# Notebook: redesigning a minibinder against glycerate kinase II

One phenylalanine stands out on this face of the target: a large aromatic side chain in a loop, within reach of several parts of the binder at once. The target is glycerate kinase II from Enterobacteriaceae, an enzyme that phosphorylates glycerate. The binder is an 81-residue minibinder. Structures and outcomes here are all computed: models generated each interface, and binding effects were predicted from those models, not measured.

Target sequence: MKIVIAPDSFKESLSAEKCCQAIKAGFSTLFPDANYICLPIADGGEGTVDAMVAATGGNIVTLEVCGPMGEKVNAFYGLTGDGKTAVIEMAAASGLMLVAPEKRNPLLASSFGTGELIRHALDNGIRHIILGIGGSATVDGGMGMAQALGVRFLDADGQVLVANGGNLARVASIEMDECDPRLANCHIEVACDVDNPLVGARGAAAVFGPQKGATPEMVEELEQGLQNYARVLQQQTEINVCQMAGGGAAGGMGIAAAVFLNADIKTRY

Starting binder sequence: GPHFLPKKLVEELTENVYNALLKAVEDEGFEVEEQRERVYRDALKAMRNALMFKNEEGELVIVVVMRPDPAIRFPPKKKHQ

This is the structural model for those sequences.
Amino acid sequence: MKIVIAPDSFKESLSAEKCCQAIKAGFSTLFPDANYICLPIADGGEGTVDAMVAATGGNIVTLEVCGPMGEKVNAFYGLTGDGKTAVIEMAAASGLMLVAPEKRNPLLASSFGTGELIRHALDNGIRHIILGIGGSATVDGGMGMAQALGVRFLDADGQVLVANGGNLARVASIEMDECDPRLANCHIEVACDVDNPLVGARGAAAVFGPQKGATPEMVEELEQGLQNYARVLQQQTEINVCQMAGGGAAGGMGIAAAVFLNADIKTRY
Amino acid sequence: GPHFLPKKLVEELTENVYNALLKAVEDEGFEVEEQRERVYRDALKAMRNALMFKNEEGELVIVVVMRPDPAIRFPPKKKHQ
Repeated sequence: MKIVIAPDSFKESLSAEKCCQAIKAGFSTLFPDANYICLPIADGGEGTVDAMVAATGGNIVTLEVCGPMGEKVNAFYGLTGDGKTAVIEMAAASGLMLVAPEKRNPLLASSFGTGELIRHALDNGIRHIILGIGGSATVDGGMGMAQALGVRFLDADGQVLVANGGNLARVASIEMDECDPRLANCHIEVACDVDNPLVGARGAAAVFGPQKGATPEMVEELEQGLQNYARVLQQQTEINVCQMAGGGAAGGMGIAAAVFLNADIKTRY
Repeated sequence: GPHFLPKKLVEELTENVYNALLKAVEDEGFEVEEQRERVYRDALKAMRNALMFKNEEGELVIVVVMRPDPAIRFPPKKKHQ
């Protein structure tokens, strides 16, 4: 049995190496004979991707994608050593840390680059994806991700919308006919740490919007947009869009993954 | 393929890791009491997101990533001991 531990530090108190030793001590009660491997997170590294690549003998795939604010970014995902699984962290393409604090604006932010990472994995023949949705900059309902995968979001005049949080209110219809057909045979698992619904007082805009740079006025605008988006989206699915636990995770990525990716949402708790 | 830990294992590991982290921080000379809940949430998040799989040789592997809440600050213990 092997246990790979990839910690960051507790700032100003516990080094990453000492954090490793503490986690090892906690595991050692249950797994005293395991081979423990400590891989402290390097500055700018993705913990889960790097750890899975190291643990499986895999490799990092790099590509240029659309960042959260529309500028191109150098993003990445991991391939496991058997070449069968992609490990994708949304934050590598659509993460809050890609946006300078003064420029953060969830009305403008898009998850399009996350969809580009998924499409690239499909192009590489991947049919099993582990998608982490932590650390997002976005409250776009996963609209950008879906658009990168061929879903079209139309306004009342039939024009294709720019996928961002501000345009959620303008969605009049959703056309899925050109959604990437490879998704039908792709097993996508989403790591979701929250049970927040898409809309309401516990929803994506109200709870998570402020930490992504939303003012109170922006929170109200995003909430109204998510309400409209939910109404239109409900016509496309048997899923209870407004009440799904975790549907509001990462600005609505939870519901988008369930509807557009046919993903298994793992709310492990 | 990779999958998440069983719920019972998450519960046991969270408690053990949480206590070990608090002890390690205290051993470095810091007070932990005001941050206990944040440390617990960090440990729980790490265990919930940990991945388990068998490698090509049939060996069981667990991968755990922990990124502490960046807002956590522990005050130093008083100088007199």

The phenylalanine is the target's F10. In the starting model it meets the binder's L21, M66, P68, I72 and F74. Binder helix 1 runs past the target's F27 and L30, and binder strand 2 (E59 to M66) pairs with the target strand K2 to A6. Each round below mutates the template, meaning the best design so far.

## Round 1: N to T at position 16

Binder position 16 lies on helix 1. Per the model, N to T at position 16 probably does not alter affinity for the target, so the template stays. N16 rests against the target's G26. T16 stays there, adds a side-chain hydrogen bond to the backbone of G26 and reaches T29. Elsewhere, the binder's L21 loses F10. Both side chains are small and polar, which may be why the swap is tolerated.

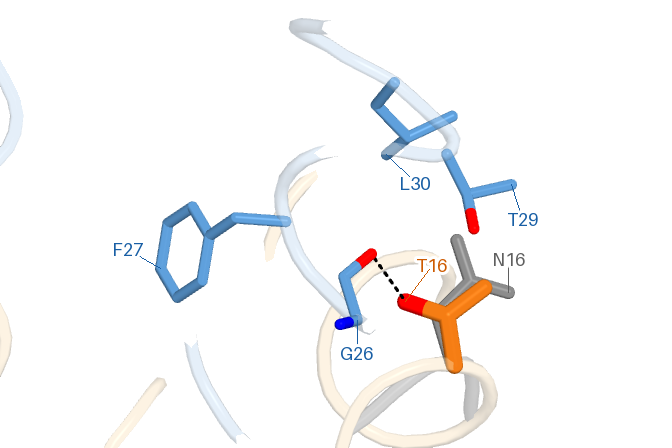
Close-up of N to T at position 16, old side chain gray, new one orange, and target residues G26, F27, T29 and L30 blue. The close-ups each come from a single predicted structure, whose polar contacts are dashed; the description keeps to bonds found in a majority of the models.

## Round 2: L to S at position 44

Position 44 is on the binder's helix 2. Judged against the template, L to S at position 44 is predicted to confer no change in binding, and the template stays. L44 only grazes the target's Y269, and S44 does the same. The binder's R48 gains a salt bridge with the target's D193, while L21 again loses F10. With so little contact at position 44 to begin with, its side chain probably matters little.

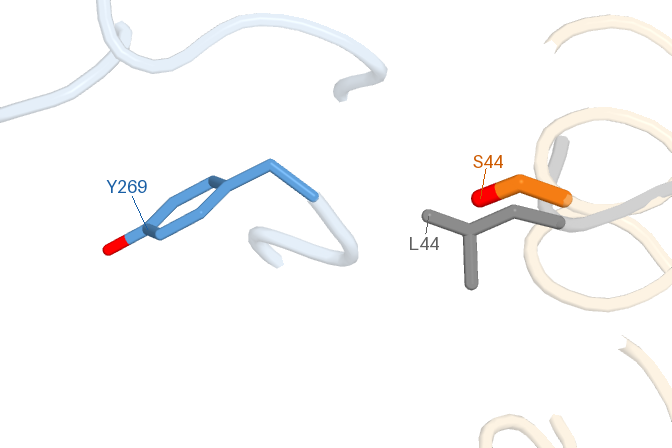
Close-up of L to S at position 44, with target residue Y269.

## Round 3: P to I at position 2

Position 2 sits in the binder's N-terminal loop. Following P to I at position 2, the target is expected to be bound better than by the template, so I2 is carried forward. P2 leans on the target's M52 and T85. I2 instead contacts I130 and E189, and its backbone hydrogen-bonds to E189. The binder's F4 also picks up T267, though K45 loses D193 and L51 loses M52 and I130. A likely reason for the gain is that isoleucine offers a greasy side chain to the equally greasy I130.

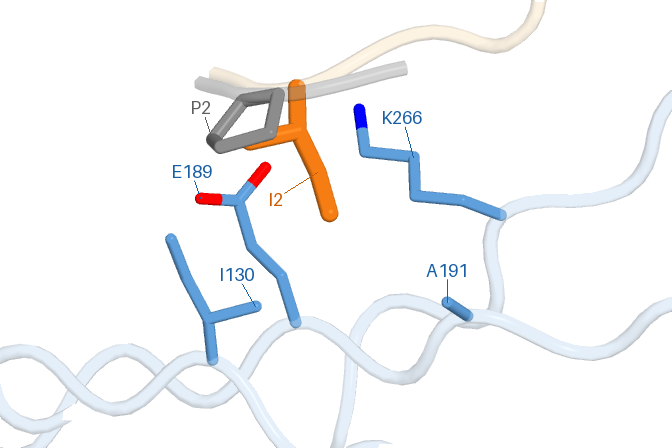
Close-up of P to I at position 2, the old binder laid onto the new pose, with target residues I130, E189, A191 and K266.

## Round 4: G to M at position 1 and E to D at position 12

One mutation is at the binder's N-terminus, the other on helix 1. The double variant shows unchanged binding in the prediction, and the template stays. G1 brushes the target's E189; M1 of the binder brushes E189 and K266, no more firmly. E12 lies against the target's L30, while D12 makes only slight contact. The binder's F4 loses K266. Aspartate keeps the negative charge on a shorter side chain, which may explain the looser contact with L30.

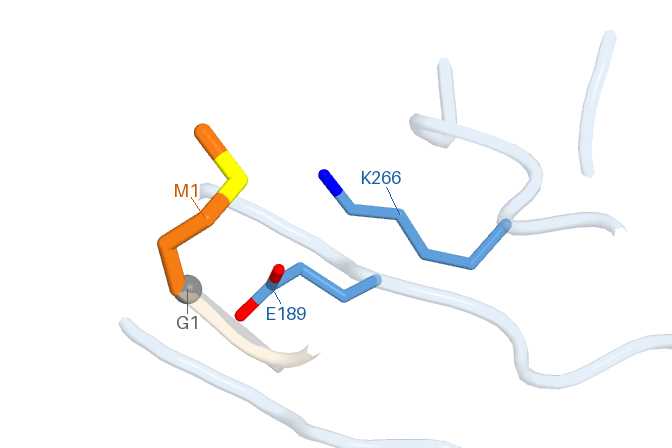
Close-up of G to M at position 1, with target residues E189 and K266.

## Round 5: E to Q at position 12 and E to S at position 28

Both positions are on the binder's helix 1. E to Q at position 12 with E to S at position 28 on the target: probable wash, by the model's estimate, and the template stays. Q12 holds the contact with the target's L30. E28 had a salt bridge with the target's K18; S28 is too short to keep it and lightly touches S13, L14 and K18. The contacts alone don't explain why that loss goes unpunished, though the pair may simply contribute little.

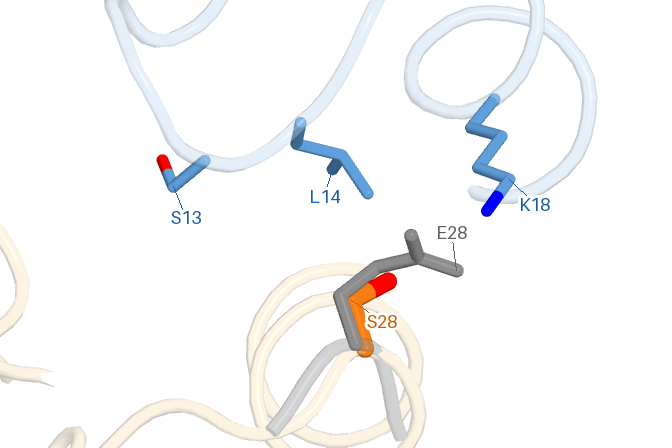
Close-up of E to S at position 28, with target residues S13, L14 and K18.

## Round 6: E to Q at position 12 and E to K at position 59

Position 12 returns, now alongside position 59 on the binder's strand 2. Per the model, the two mutations together probably do not alter affinity for the target; the template stays. Q12 touches the target's L30 more lightly this time. E59 sits against the target's M1, whereas K59 finds no lasting partner, and the binder's E56 lets go of D82. Reversing the charge at 59 appears tolerable in this pairing, perhaps because the side chain there does little work.

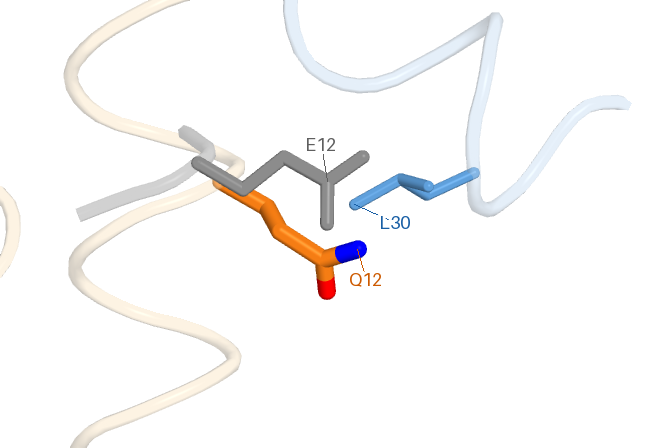
Close-up of E to Q at position 12, with target residue L30.

## Round 7: L to Q at position 51 and R to T at position 73

Position 51 is on the binder's strand 1 and position 73 in its C-terminal loop. Judged against the template, this pair is predicted to confer diminished binding, and the template stays. L51 has light contact with the target's T48 and A191; Q51 has equally light contact with T48, M52, I130 and A191. R73 forms a salt bridge with the target's E12, and T73 has nothing steady in its place. The binder's I2 also loses its packing against E189. The lost charge pair may contribute, but the two mutations can't be separated.

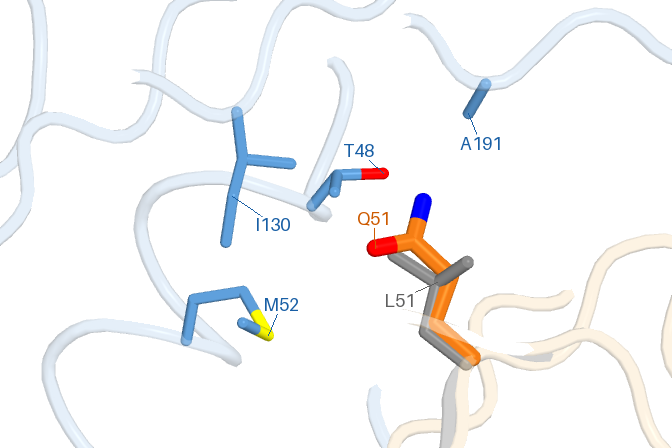
Close-up of L to Q at position 51, with target residues T48, M52, I130 and A191.

## Round 8: F to Y at position 4 and D to M at position 42

Position 4 is in the N-terminal loop, position 42 on helix 2. Following these two mutations, the target is expected to be bound worse than by the template, which stays. F4 spans the target's A191, C192, K266, T267 and R268; Y4 keeps only K266 and R268. D42 skims F10, and M42 presses against it. K45 gains a salt bridge with D193 and E59 a side-chain hydrogen bond to the backbone of the target's M1, but I2 loses both its contacts with E189. Tyrosine's added polar hydroxyl may suit this patch less well, though D42M shares the doubt.

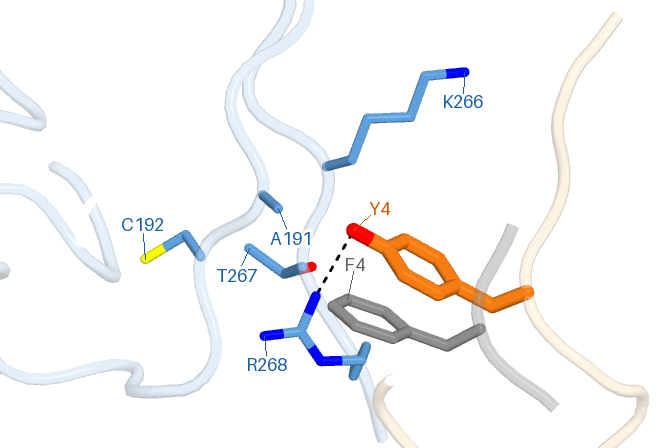
Close-up of F to Y at position 4, with target residues A191, C192, K266, T267 and R268.

## Round 9: F to H at position 30 and I to V at position 72

Both positions are in binder loops. The double variant shows unchanged binding, as predicted, and the template stays. F30 rests on the target's S13, and so does H30. I72 covers part of F10; the shorter V72 leaves it and only skims K11. Histidine is also a flat aromatic ring, which may be how it holds the place beside S13.

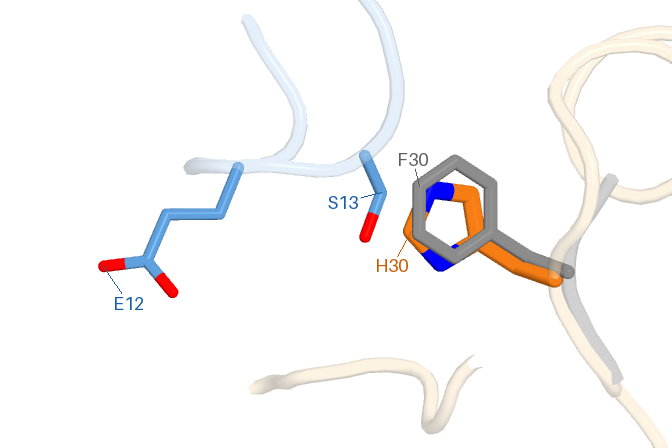
Close-up of F to H at position 30, with target residues E12 and S13.

## Round 10: V to A at position 39

Position 39 is on the binder's helix 2. V to A at position 39 on the target: probable wash, according to the model, so the template stays. V39 grazes the target's F10, while A39 settles firmly against it. The binder's R38 now reaches F10 too and makes a side-chain hydrogen bond to the backbone of K11. Against that, P68 loses S9 and F10, and E56 loses D82. The smaller side chain may let neighbors shift around F10, with gains and losses roughly cancelling.

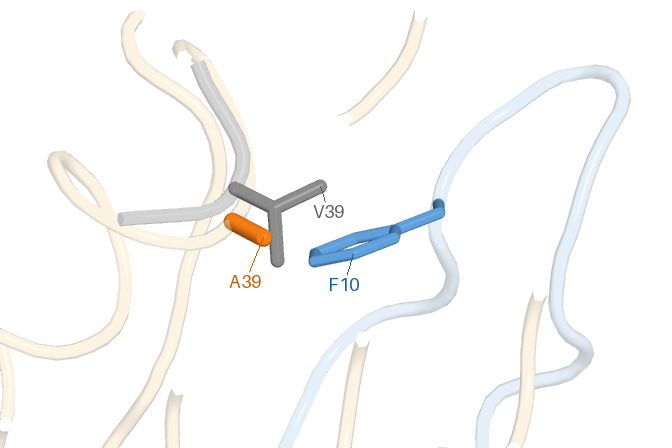
Close-up of V to A at position 39, with target residue F10.

## Round 11: E to D at position 59

Position 59, on strand 2, is now mutated alone. Per the model, E to D at position 59 probably does not alter affinity for the target, and the template stays. E59 lies against the target's M1; D59 has no steady contact. The charge is the same but the side chain is shorter, which probably explains the lost reach. That the prediction holds level suggests this contact is worth little.

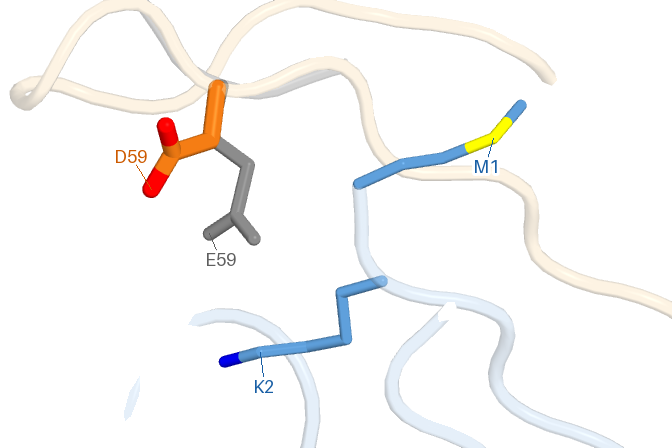
Close-up of E to D at position 59, with target residues M1 and K2.

## Round 12: E to V at position 12 and V to Y at position 61

Position 12 is on helix 1, position 61 on strand 2. Judged against the template, this pair is predicted to confer diminished binding, and the template stays. V12 still covers the target's L30. V61 brushes K2 and A55, whereas Y61 lies against K2, A55 and T56. Meanwhile the binder's V63 loses A51, E59 loses M1 and E56 loses D82, although N49 gains a hydrogen bond to R268. The much bulkier tyrosine may disturb its neighbors, but E12V has not been isolated from it.

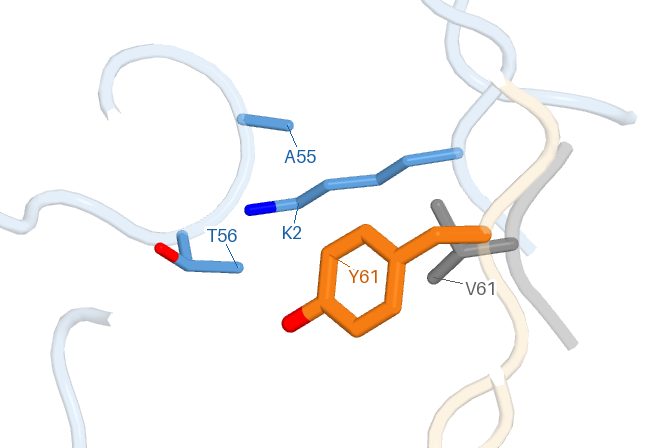
Close-up of V to Y at position 61, with target residues K2, A55 and T56.

## Round 13: N to R at position 49 and V to W at position 63

Position 49 is on helix 2, position 63 on strand 2. Following these mutations, the target is expected to be bound worse than by the template, which stays. N49 barely reaches D193 and R268; R49 forms a salt bridge with the target's D193. V63 rests on A51 and M52, and W63 adds T48. The binder's F53 loses T56, and E59 moves from M1 to K2. Tryptophan's size may strain the fit despite the extra contacts, though the pair leaves the cause open.

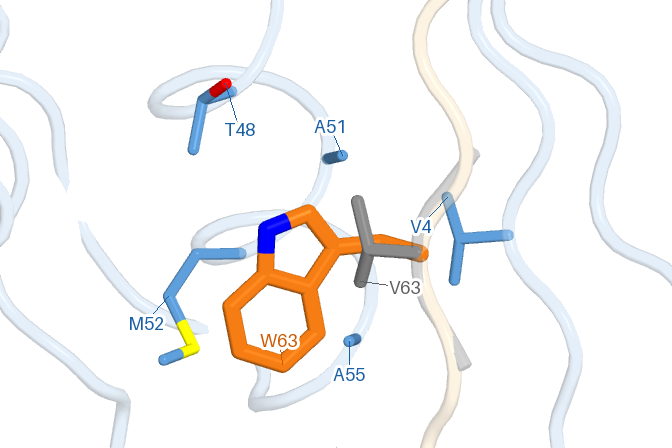
Close-up of V to W at position 63, with target residues V4, T48, A51, M52 and A55.

## Round 14: F to L at position 4 and E to F at position 12

Positions 4 and 12 both return. The double variant shows unchanged binding in the prediction, and the template stays. F4 covers the target's A191, C192, K266, T267 and R268; L4 keeps T267 and R268. F12 stays against L30, as E12 does. The binder's L5 gains a backbone hydrogen bond to R268, and R48 a side-chain one to the backbone of D193. Leucine is smaller than phenylalanine but just as nonpolar, which may help it pass at position 4.

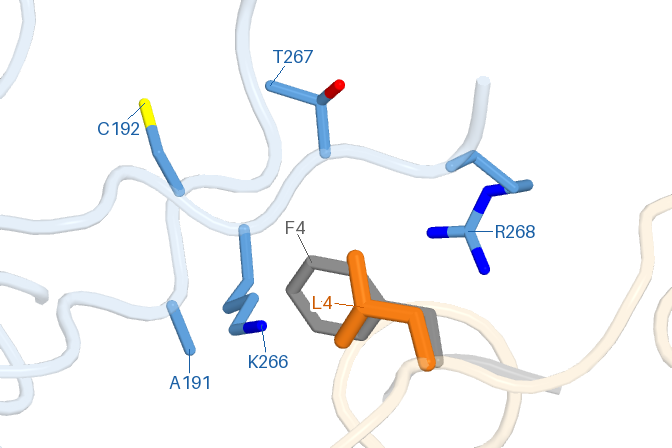
Close-up of F to L at position 4, with target residues A191, C192, K266, T267 and R268.

## Round 15: K to E at position 7 and R to H at position 67

Position 7 is on helix 1, position 67 in the loop after strand 2. K to E at position 7 with R to H at position 67 on the target: probable improvement, by the model's estimate, and both are carried forward. K7 has no steady partner; E7 forms a salt bridge with the target's R268. R67 lightly touches D8, I41, G45 and E46, while H67 rests on E46 and makes a side-chain hydrogen bond to its backbone. L5 also gains a backbone hydrogen bond to R268. A negative charge facing R268 is a plausible source of the gain, but the two mutations' shares are unknown.

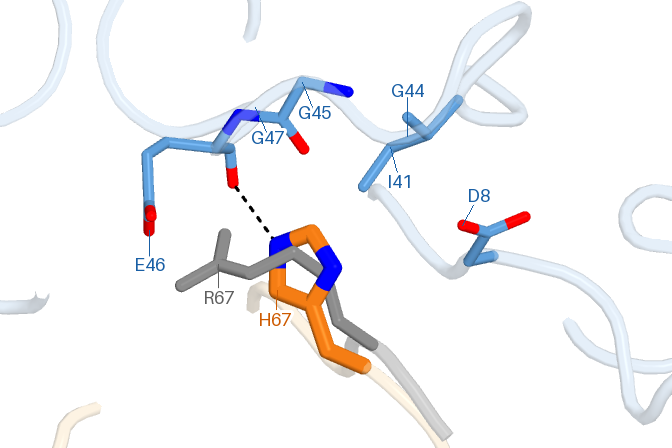
Close-up of R to H at position 67, with target residues D8, I41, G44, G45, E46 and G47.

## Round 16: L to I at position 21

Position 21 is on the binder's helix 1. Per the model, L to I at position 21 probably does not alter affinity for the target, and the template stays. L21 touches the target's F10, C19 and A22; I21 keeps only F10. The binder's M66 loses F10 and I62 loses M1. The two side chains are equally greasy and of equal size, which may offset the thinner contacts.

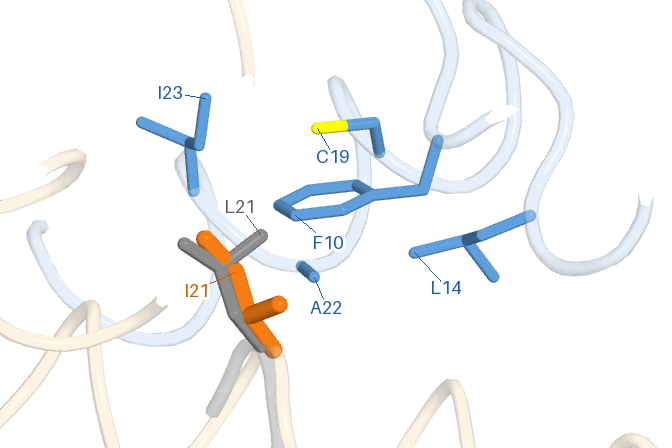
Close-up of L to I at position 21, with target residues F10, L14, C19, A22 and I23.

## The best design

The best design is the template from round 15: the starting binder with P2I, K7E and R67H. It is predicted to bind far better than the start, and its modelled interface is confident.

Final binder sequence: GIHFLPEKLVEELTENVYNALLKAVEDEGFEVEEQRERVYRDALKAMRNALMFKNEEGELVIVVVMHPDPAIRFPPKKKHQ

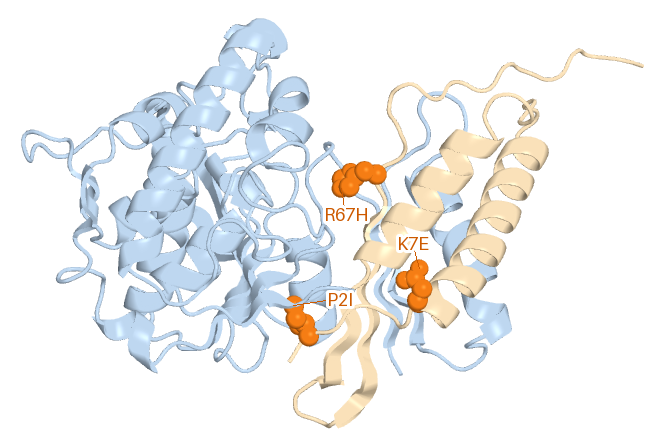
The whole final complex, target pale blue and binder pale orange, with the side chains that differ from the start as orange spheres.

## What this target wants from a binder

The predictions favor a greasy side chain at binder position 2, where isoleucine meets the target's I130 and E189. This is the clearest lesson, because P2I was tried alone. They also favor the pair of glutamate at 7, facing the positive R268, and histidine at 67, beside E46; how much each contributes is unresolved.

At position 4, nonpolar side chains look safest: leucine holds level in its pairing, while tyrosine appears in a weaker one. Around F10, the final model keeps L21, M66, P68, I72 and F74 in contact, yet isoleucine at 21 and, in a pair, valine at 72 are tolerated. Backbone pairing between binder strand 2 and the target's K2 to A6 runs through the final model as well.

Several positions look forgiving. Threonine at 16, serine at 44, alanine at 39 and aspartate at 59 each leave the prediction level on their own. Position 12 accepts aspartate, glutamine or phenylalanine within level pairs.

The predictions advise caution with tyrosine at 61 and tryptophan at 63, since both came in weaker pairs despite wider contacts. The same goes for changing L51 and R73 together. In none of these pairs is the culprit isolated, so single mutations would be the next thing to test. More contact, on this evidence, does not guarantee a better prediction.